# Side-chain changes in a nanobody against a bacterial antibiotic biosynthesis monooxygenase

We start with a 113-residue nanobody, modelled against a helical face and neighbouring strand of a bacterial antibiotic biosynthesis monooxygenase.

The target: MLGREEEGILMFVVVAKIKAKAGKGDELAEVFKRLVDYVTENEADTLTYICSRSSKNPDEFVFFERYVNEKAFQDHTSSQQFIEMAAAMQGMVEGPVEMDTYQEIAGKF

The starting binder: QVQLVESGGGLVQPGRSLRLSCAASGYTISSSKMAWYRQAPGKQRELVASILFDVIIYYADSVKGRFTISRDNGKNTVYLQMNSLKPEDTAVYYCNVANKDYWGQGTQVTVSS

Structure prediction before any mutation:
């Protein structure tokens, strides 16, 4: 049996960086807060989902995300709620999300 | 009726480039997550790249930096530009609407000396 916490198993990690268009940072932050609420309530296989706003530039955001595996990440980005968030985000961002993926090697949780 | 038609495959030498196209009819792709998958003989189908609203773009590690997914909503078409092709890229490439079960018939890419 494989549980998320019981094995110390290495998780699939995503770091996503987003830059809002000038003047859209606060509006984008509200979109992201709603997305985090949805993930918290609905996505058991999304283990960590943290949106942070840059202390230097209020138009810059980063997500730190941990998933049980890559499939869980792909399911997350294919959900109806994520697609609706992405649609809302289109008019508020300077370009594509800058996304990198990692295999977790250790951490304190 | 929804149709996805892939084209642009072929036989090329290692290090060369190909551009795949996926023309959709009966379905408007602009509001969907579009993806390219590939399947080599004896292997499971694997995700290569996906694109949503030109803002959420994903690449498998094996192709990152070499392949580029893009779309032209006016032509209702998704593209996969494949540079620096390697023998391990040999597969049938499929276009897919990721949040639906719509698939093309595939186009063969063969990378060999």

Numbering is sequential along each chain. The binder's CDR2 makes most of the contacts, reaching from the target's helical Phe82, Ile83 and Ala86 to its Val97, while Lys33 in CDR1 meets a polar patch nearby. Every structure and outcome we discuss is computed, not measured. Each design builds on the best so far, the incumbent.

## V55I

Binder Val55 rests against target Met89 and Gln90 and forms a backbone hydrogen bond with Val97. Predicted affinity for V55I improves, making it the incumbent. Isoleucine keeps the same partners, and its extra carbon probably fills the space more snugly.

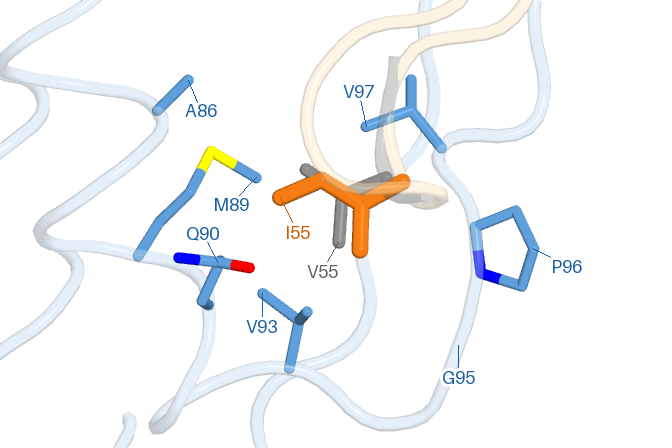
V55I near target Met89, Gln90 and Val97, with the old side chain gray, the new one orange and target residues blue. Only one of the repeated predictions is pictured each time, with dashes for its possible hydrogen bonds; only those that persist from model to model count as bonds in the text.

## L52S/A98K

Binder Leu52 lies on target Phe82, Ile83 and Ala86, while Ala98 grazes Ser78. Incorporating L52S/A98K is predicted to reduce affinity sharply. Ser52 only skims Ile83, Lys98 gains nothing, and binder Lys33 stops packing on target Thr77. Lost hydrophobic cover is a plausible cause, though the changes are not separated.

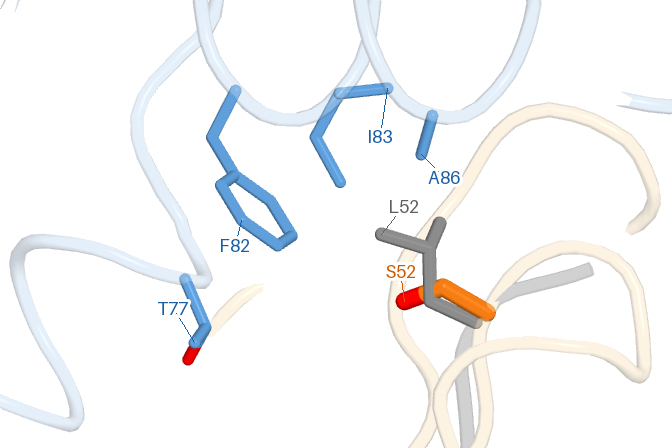
L52S beside target Thr77, Phe82, Ile83 and Ala86.

## S31L/I56T

Binder Ser31 brushes target Ile83, and Ile56 sits against Phe82 and Val97. The sequence containing S31L/I56T is predicted to bind far more loosely. No reliable pose emerges, so contacts cannot explain why, although threonine would bring a hydroxyl into a greasy spot.

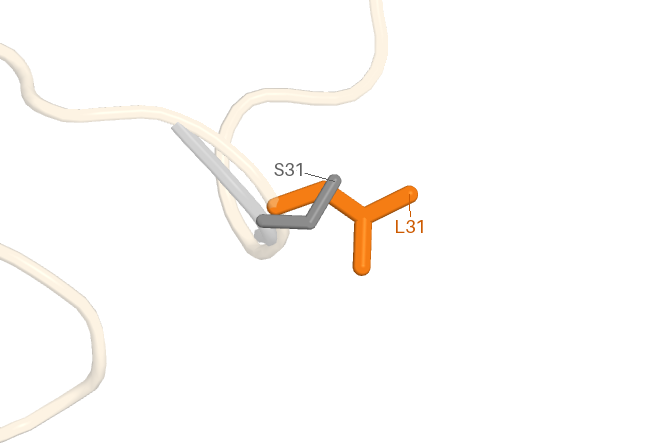
S31L laid onto the earlier pose, with no target residue close enough to draw.

## F53V/I56Y

Binder Phe53 spans target Ile83, Ala86, Ala87 and Gln90, and Ile56 meets Phe82 and Val97. For F53V/I56Y, we'd expect weaker binding than the incumbent's. Val53 reaches only the alanines, while Tyr56 adds Ala86 and Met89, and binder Ile55 picks up target Val93. Those gains may not repay the missing ring at 53.

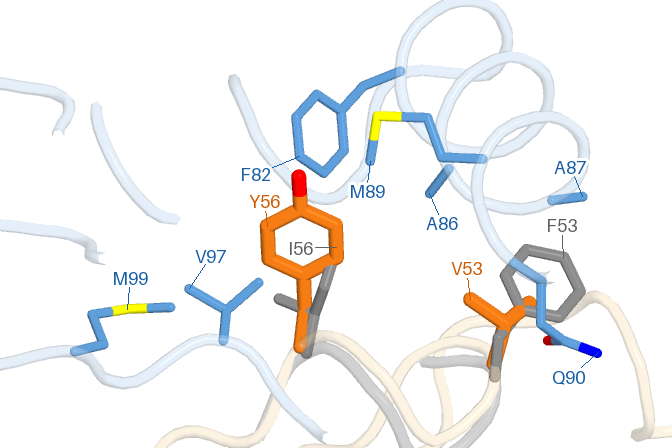
F53V/I56Y among target Phe82, Ala86, Ala87, Met89 and Val97.

## K33R/L52H

Binder Lys33 hydrogen-bonds to target Gln74, Thr77 and Ser78, and Leu52 covers Phe82, Ile83 and Ala86. Computed against the incumbent, K33R/L52H is strongly negative for binding. Arg33 keeps only its Ser78 bond and leans on Ile83, which His52 leaves as it bonds to Thr77's backbone. Binder Asp61 also bonds to target Thr101, but the new bonds apparently cannot replace the original arrangement.

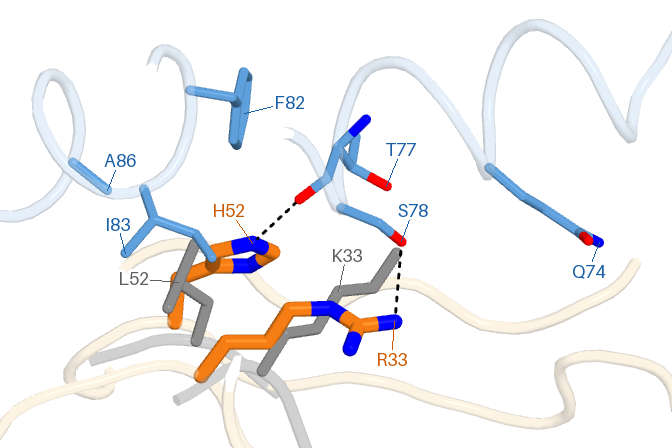
K33R/L52H near target Gln74, Thr77, Ser78, Phe82 and Ile83.

## F53D/D54E

Binder Phe53 lies along the target helix from Ile83 to Gln90, while Asp54 hardly reaches Pro96. Predicted affinity for F53D/D54E is badly compromised. Asp53 trades the ring's packing for a hydrogen bond to Gln90, and Glu54 stays peripheral. Despite extra packing by binder Ile55 and Ile56, a charge probably suits this largely nonpolar surface poorly.

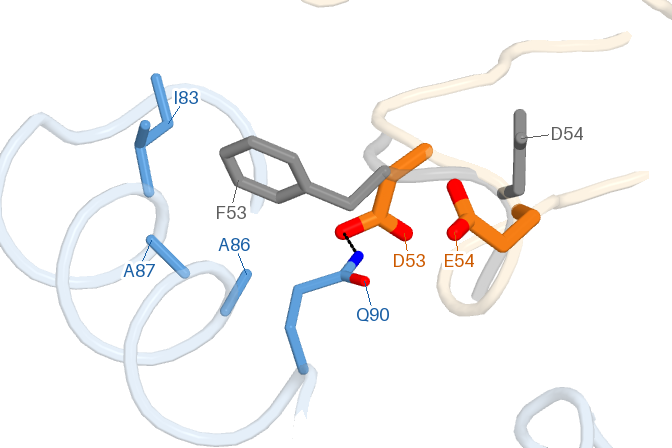
F53D/D54E beside target Ile83, Ala86, Ala87 and Gln90.

## S50T/F53Y

Binder Ser50 just grazes target Gln74, and Phe53 covers Ile83, Ala86, Ala87 and Gln90. Incorporating S50T/F53Y is predicted to boost affinity, so both changes join V55I in the incumbent. Thr50 and Tyr53 keep their predecessors' partners, which leaves the gain unexplained by their contacts.

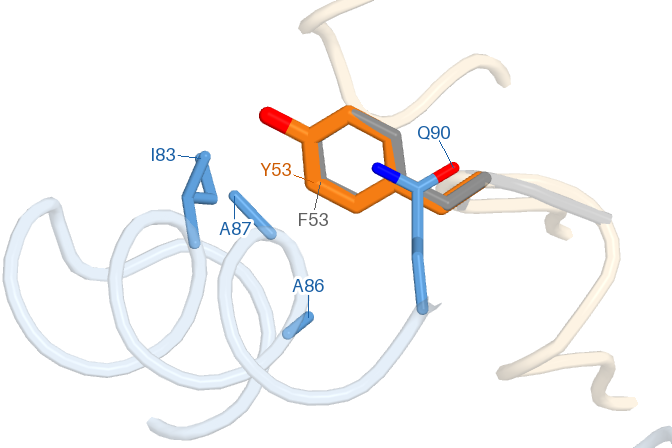
F53Y against target Ile83, Ala86, Ala87 and Gln90.

## K33Q/I55V

Binder Lys33 bonds to target Gln74, Thr77 and Ser78. In this incumbent, Ile55 touches Met89, Gln90 and Val93 and pairs with Val97's backbone. The sequence containing K33Q/I55V binds much more loosely in the model. The nanobody takes a different pose, with Gln33 bonding to Val97's backbone and Val55 on Ala86. Since valine supported the starting pose, losing lysine is the likelier trigger.

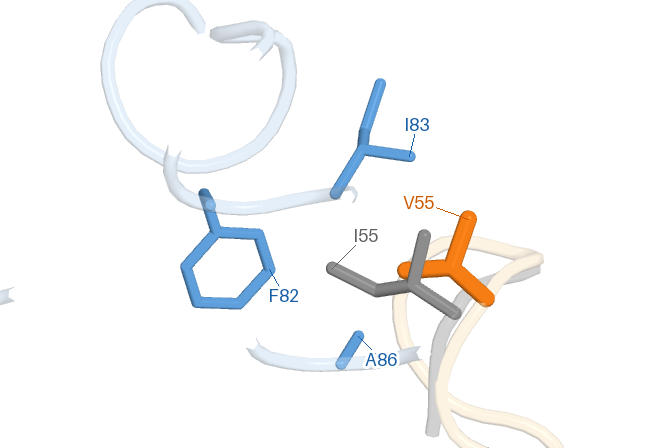
I55V near target Phe82, Ile83 and Ala86, with the old binder laid onto the new pose.

## L52I

Binder Leu52 contacts target Phe82, Ile83 and Ala86. For L52I, we'd expect binding on par with the incumbent's, and leucine stays. Ile52 exchanges Ala86 for Thr77, while binder Tyr58 gains packing on target Glu70 and Ile56 loses Val97. An equally large hydrophobic side chain seems to serve about as well.

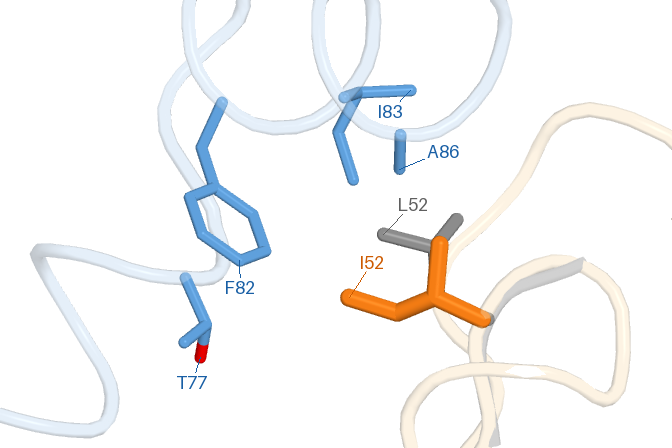
L52I beside target Thr77, Phe82, Ile83 and Ala86.

## K33R/D54E

Binder Lys33 engages target Gln74, Thr77 and Ser78, including Gln74's backbone, and Asp54 skims Pro96. Computed against the incumbent, K33R/D54E is negative for binding. Arg33 bonds to the same residues but loses the backbone bond and its packing on Ser78, while Glu54 remains marginal. The broader guanidinium may fit less neatly, though Glu54 could contribute.

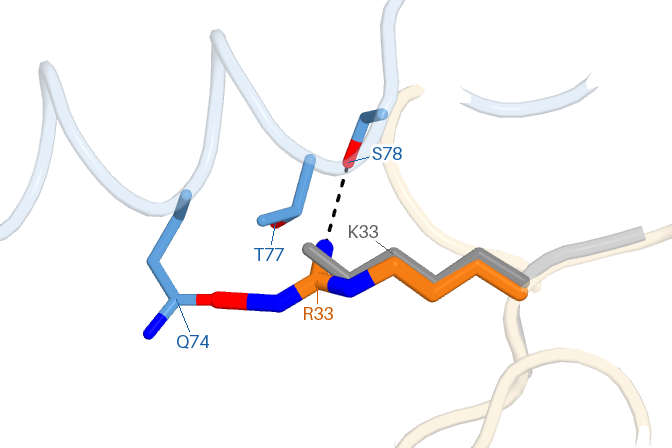
K33R facing target Gln74, Thr77 and Ser78.

## I55H/Y58N

Binder Ile55 nestles against target Met89, Gln90 and Val93, while Tyr58 bonds to Glu70 and lies on Phe73 and Thr101. Predicted affinity for I55H/Y58N is severely compromised. His55 keeps Met89 and the Val97 backbone bond and adds a bond to Ala86's backbone, but loses Gln90 and Val93. Asn58 shifts to Gln74 and Met99, and binder Ile56 loses target Val97. Again, new polar contacts seem a poor exchange for packing.

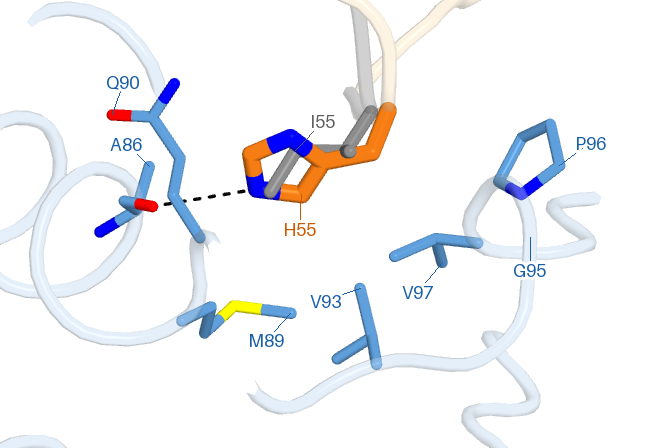
I55H among target Ala86, Met89, Gln90, Val93 and Val97.

## Y53S/I56L

Binder Tyr53 covers target Ile83, Ala86, Ala87 and Gln90, and Ile56 touches Phe82 and Val97. Incorporating Y53S/I56L should, by prediction, reduce affinity greatly. Leu56 adds Ala86 and Met89, but Ser53 merely brushes Gln90, and binder Leu52 loses target Ala86. Uncovering the helix probably outweighs the additions.

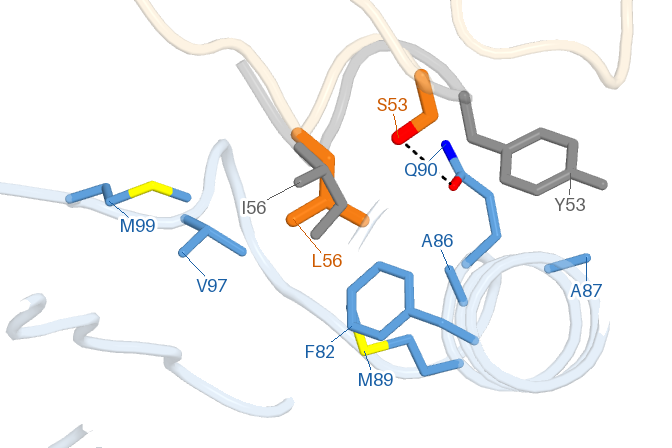
Y53S/I56L near target Phe82, Ala86, Met89, Gln90 and Val97.

## I56W/N99D

Binder Ile56 meets target Phe82 and Val97, while Asn99 rests on Ser78 and bonds to its backbone. The sequence containing I56W/N99D is modelled as binding more loosely. Trp56 reaches further, adding Ile18, Met89 and Met99, but Asp99 loses the hydrogen bond. Aspartate lacks asparagine's donor group, which may matter, or the tryptophan may crowd the site.

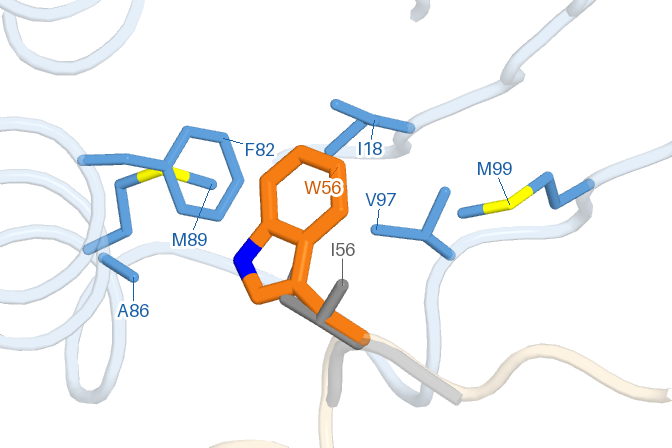
I56W among target Ile18, Phe82, Met89, Val97 and Met99.

## Y53N

The ring of binder Tyr53 lies across target Ile83, Ala86, Ala87 and Gln90. For Y53N, we'd expect much weaker binding than the incumbent's. Asn53 bonds to Ala86's backbone but packs only on Gln90. This lone change suggests that broad coverage here is worth more than a hydrogen bond.

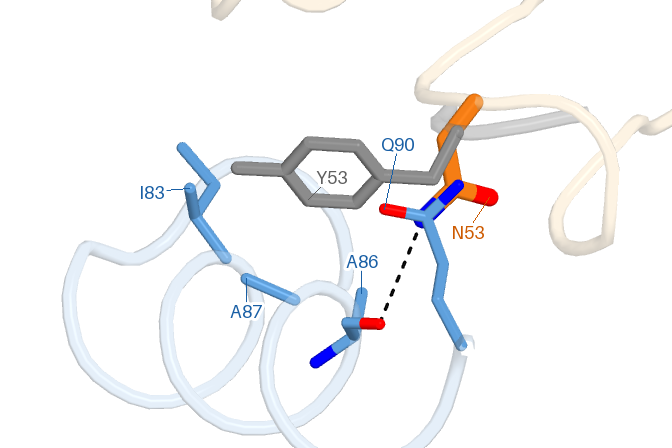
Y53N beside target Ile83, Ala86, Ala87 and Gln90.

## Y53F

Binder Tyr53 presents both a ring and a hydroxyl near target Ile83, Ala86, Ala87 and Gln90. Computed against the incumbent, Y53F is about flat for binding, and tyrosine stays. Phe53 retains the same partners, so the hydroxyl appears dispensable. Thr50 may therefore have contributed to the earlier gain from S50T/F53Y.

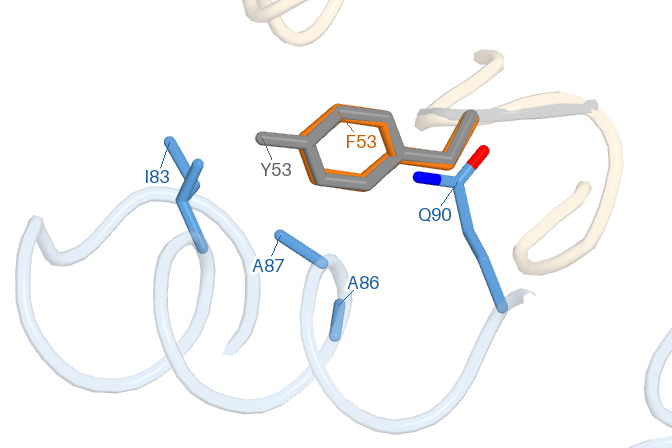
Y53F against target Ile83, Ala86, Ala87 and Gln90.

## Y58K

Binder Tyr58 bonds to target Glu70 and rests on Phe73 and Thr101. Predicted affinity for Y58K is heavily compromised. Lys58 keeps only Phe73 and forms no salt bridge with Glu70. Binder Leu47 loses target Gln74, and Lys33 loses its bond to that residue's backbone and its packing on Thr77. The ring may brace this whole side of the interface.

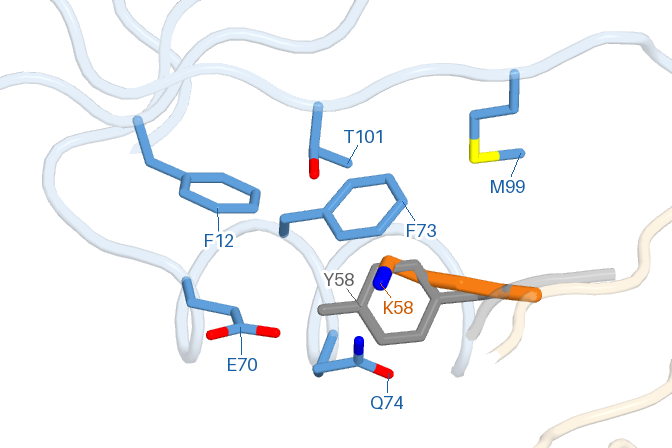
Y58K near target Glu70, Phe73, Gln74 and Thr101.

## Y58F

Binder Tyr58 offers its hydroxyl to target Glu70 and its ring to Phe73 and Thr101. Incorporating Y58F is predicted to leave affinity essentially unaltered, and the incumbent stands. Phe58 packs on all of these without the hydrogen bond, so the ring seems to be what counts.

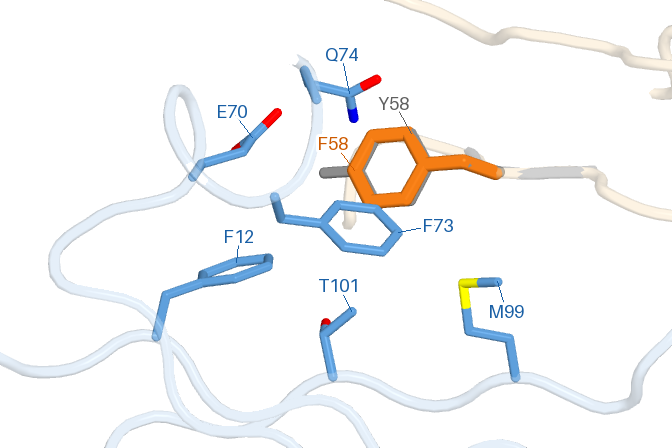
Y58F near target Glu70, Phe73 and Thr101.

## S50T/F53Y/V55I and what the target wants

The best design overall carries S50T/F53Y/V55I: QVQLVESGGGLVQPGRSLRLSCAASGYTISSSKMAWYRQAPGKQRELVATILYDIIIYYADSVKGRFTISRDNGKNTVYLQMNSLKPEDTAVYYCNVANKDYWGQGTQVTVSS

It is predicted to bind better than the start, through a confidently modelled interface that also includes a salt bridge from binder Lys64 to target Asp100.

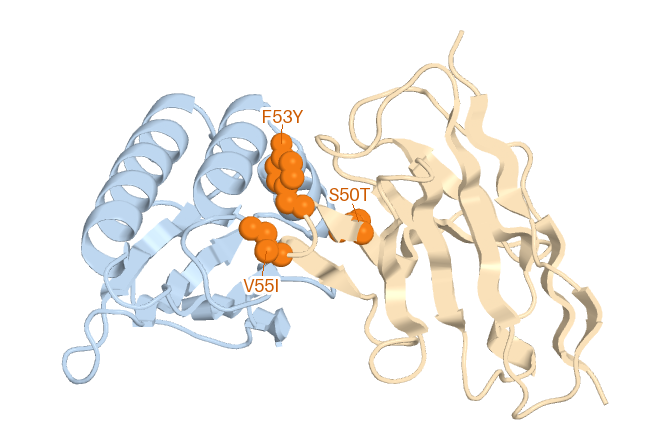
The final complex, with the target pale blue, the binder pale orange and the changed side chains as orange spheres.

The predictions favor a hydrophobic CDR2. They want an aromatic ring, tyrosine or phenylalanine, at binder position 53 over the target's Ile83 to Gln90 helix, and another at 58 against Phe73 and Thr101. Leucine or isoleucine suits 52, over Phe82 and Ile83. Isoleucine is preferred to valine at 55, beside Met89 and the backbone pairing with Val97.

The case for the binder's Lys33, Thr50, Ile56 and Asn99 is softer, because those positions only changed in pairs. Still, the models favor keeping them, with Lys33 bonding to target Gln74, Thr77 and Ser78, and Asn99 to Ser78's backbone.

Above all, the predictions advise against small, polar or charged replacements at binder positions 52, 53, 55 and 58, even when they offer a new hydrogen bond. Extra contacts at 56 are no guarantee either, since no design that made them is predicted to match the incumbent it came from.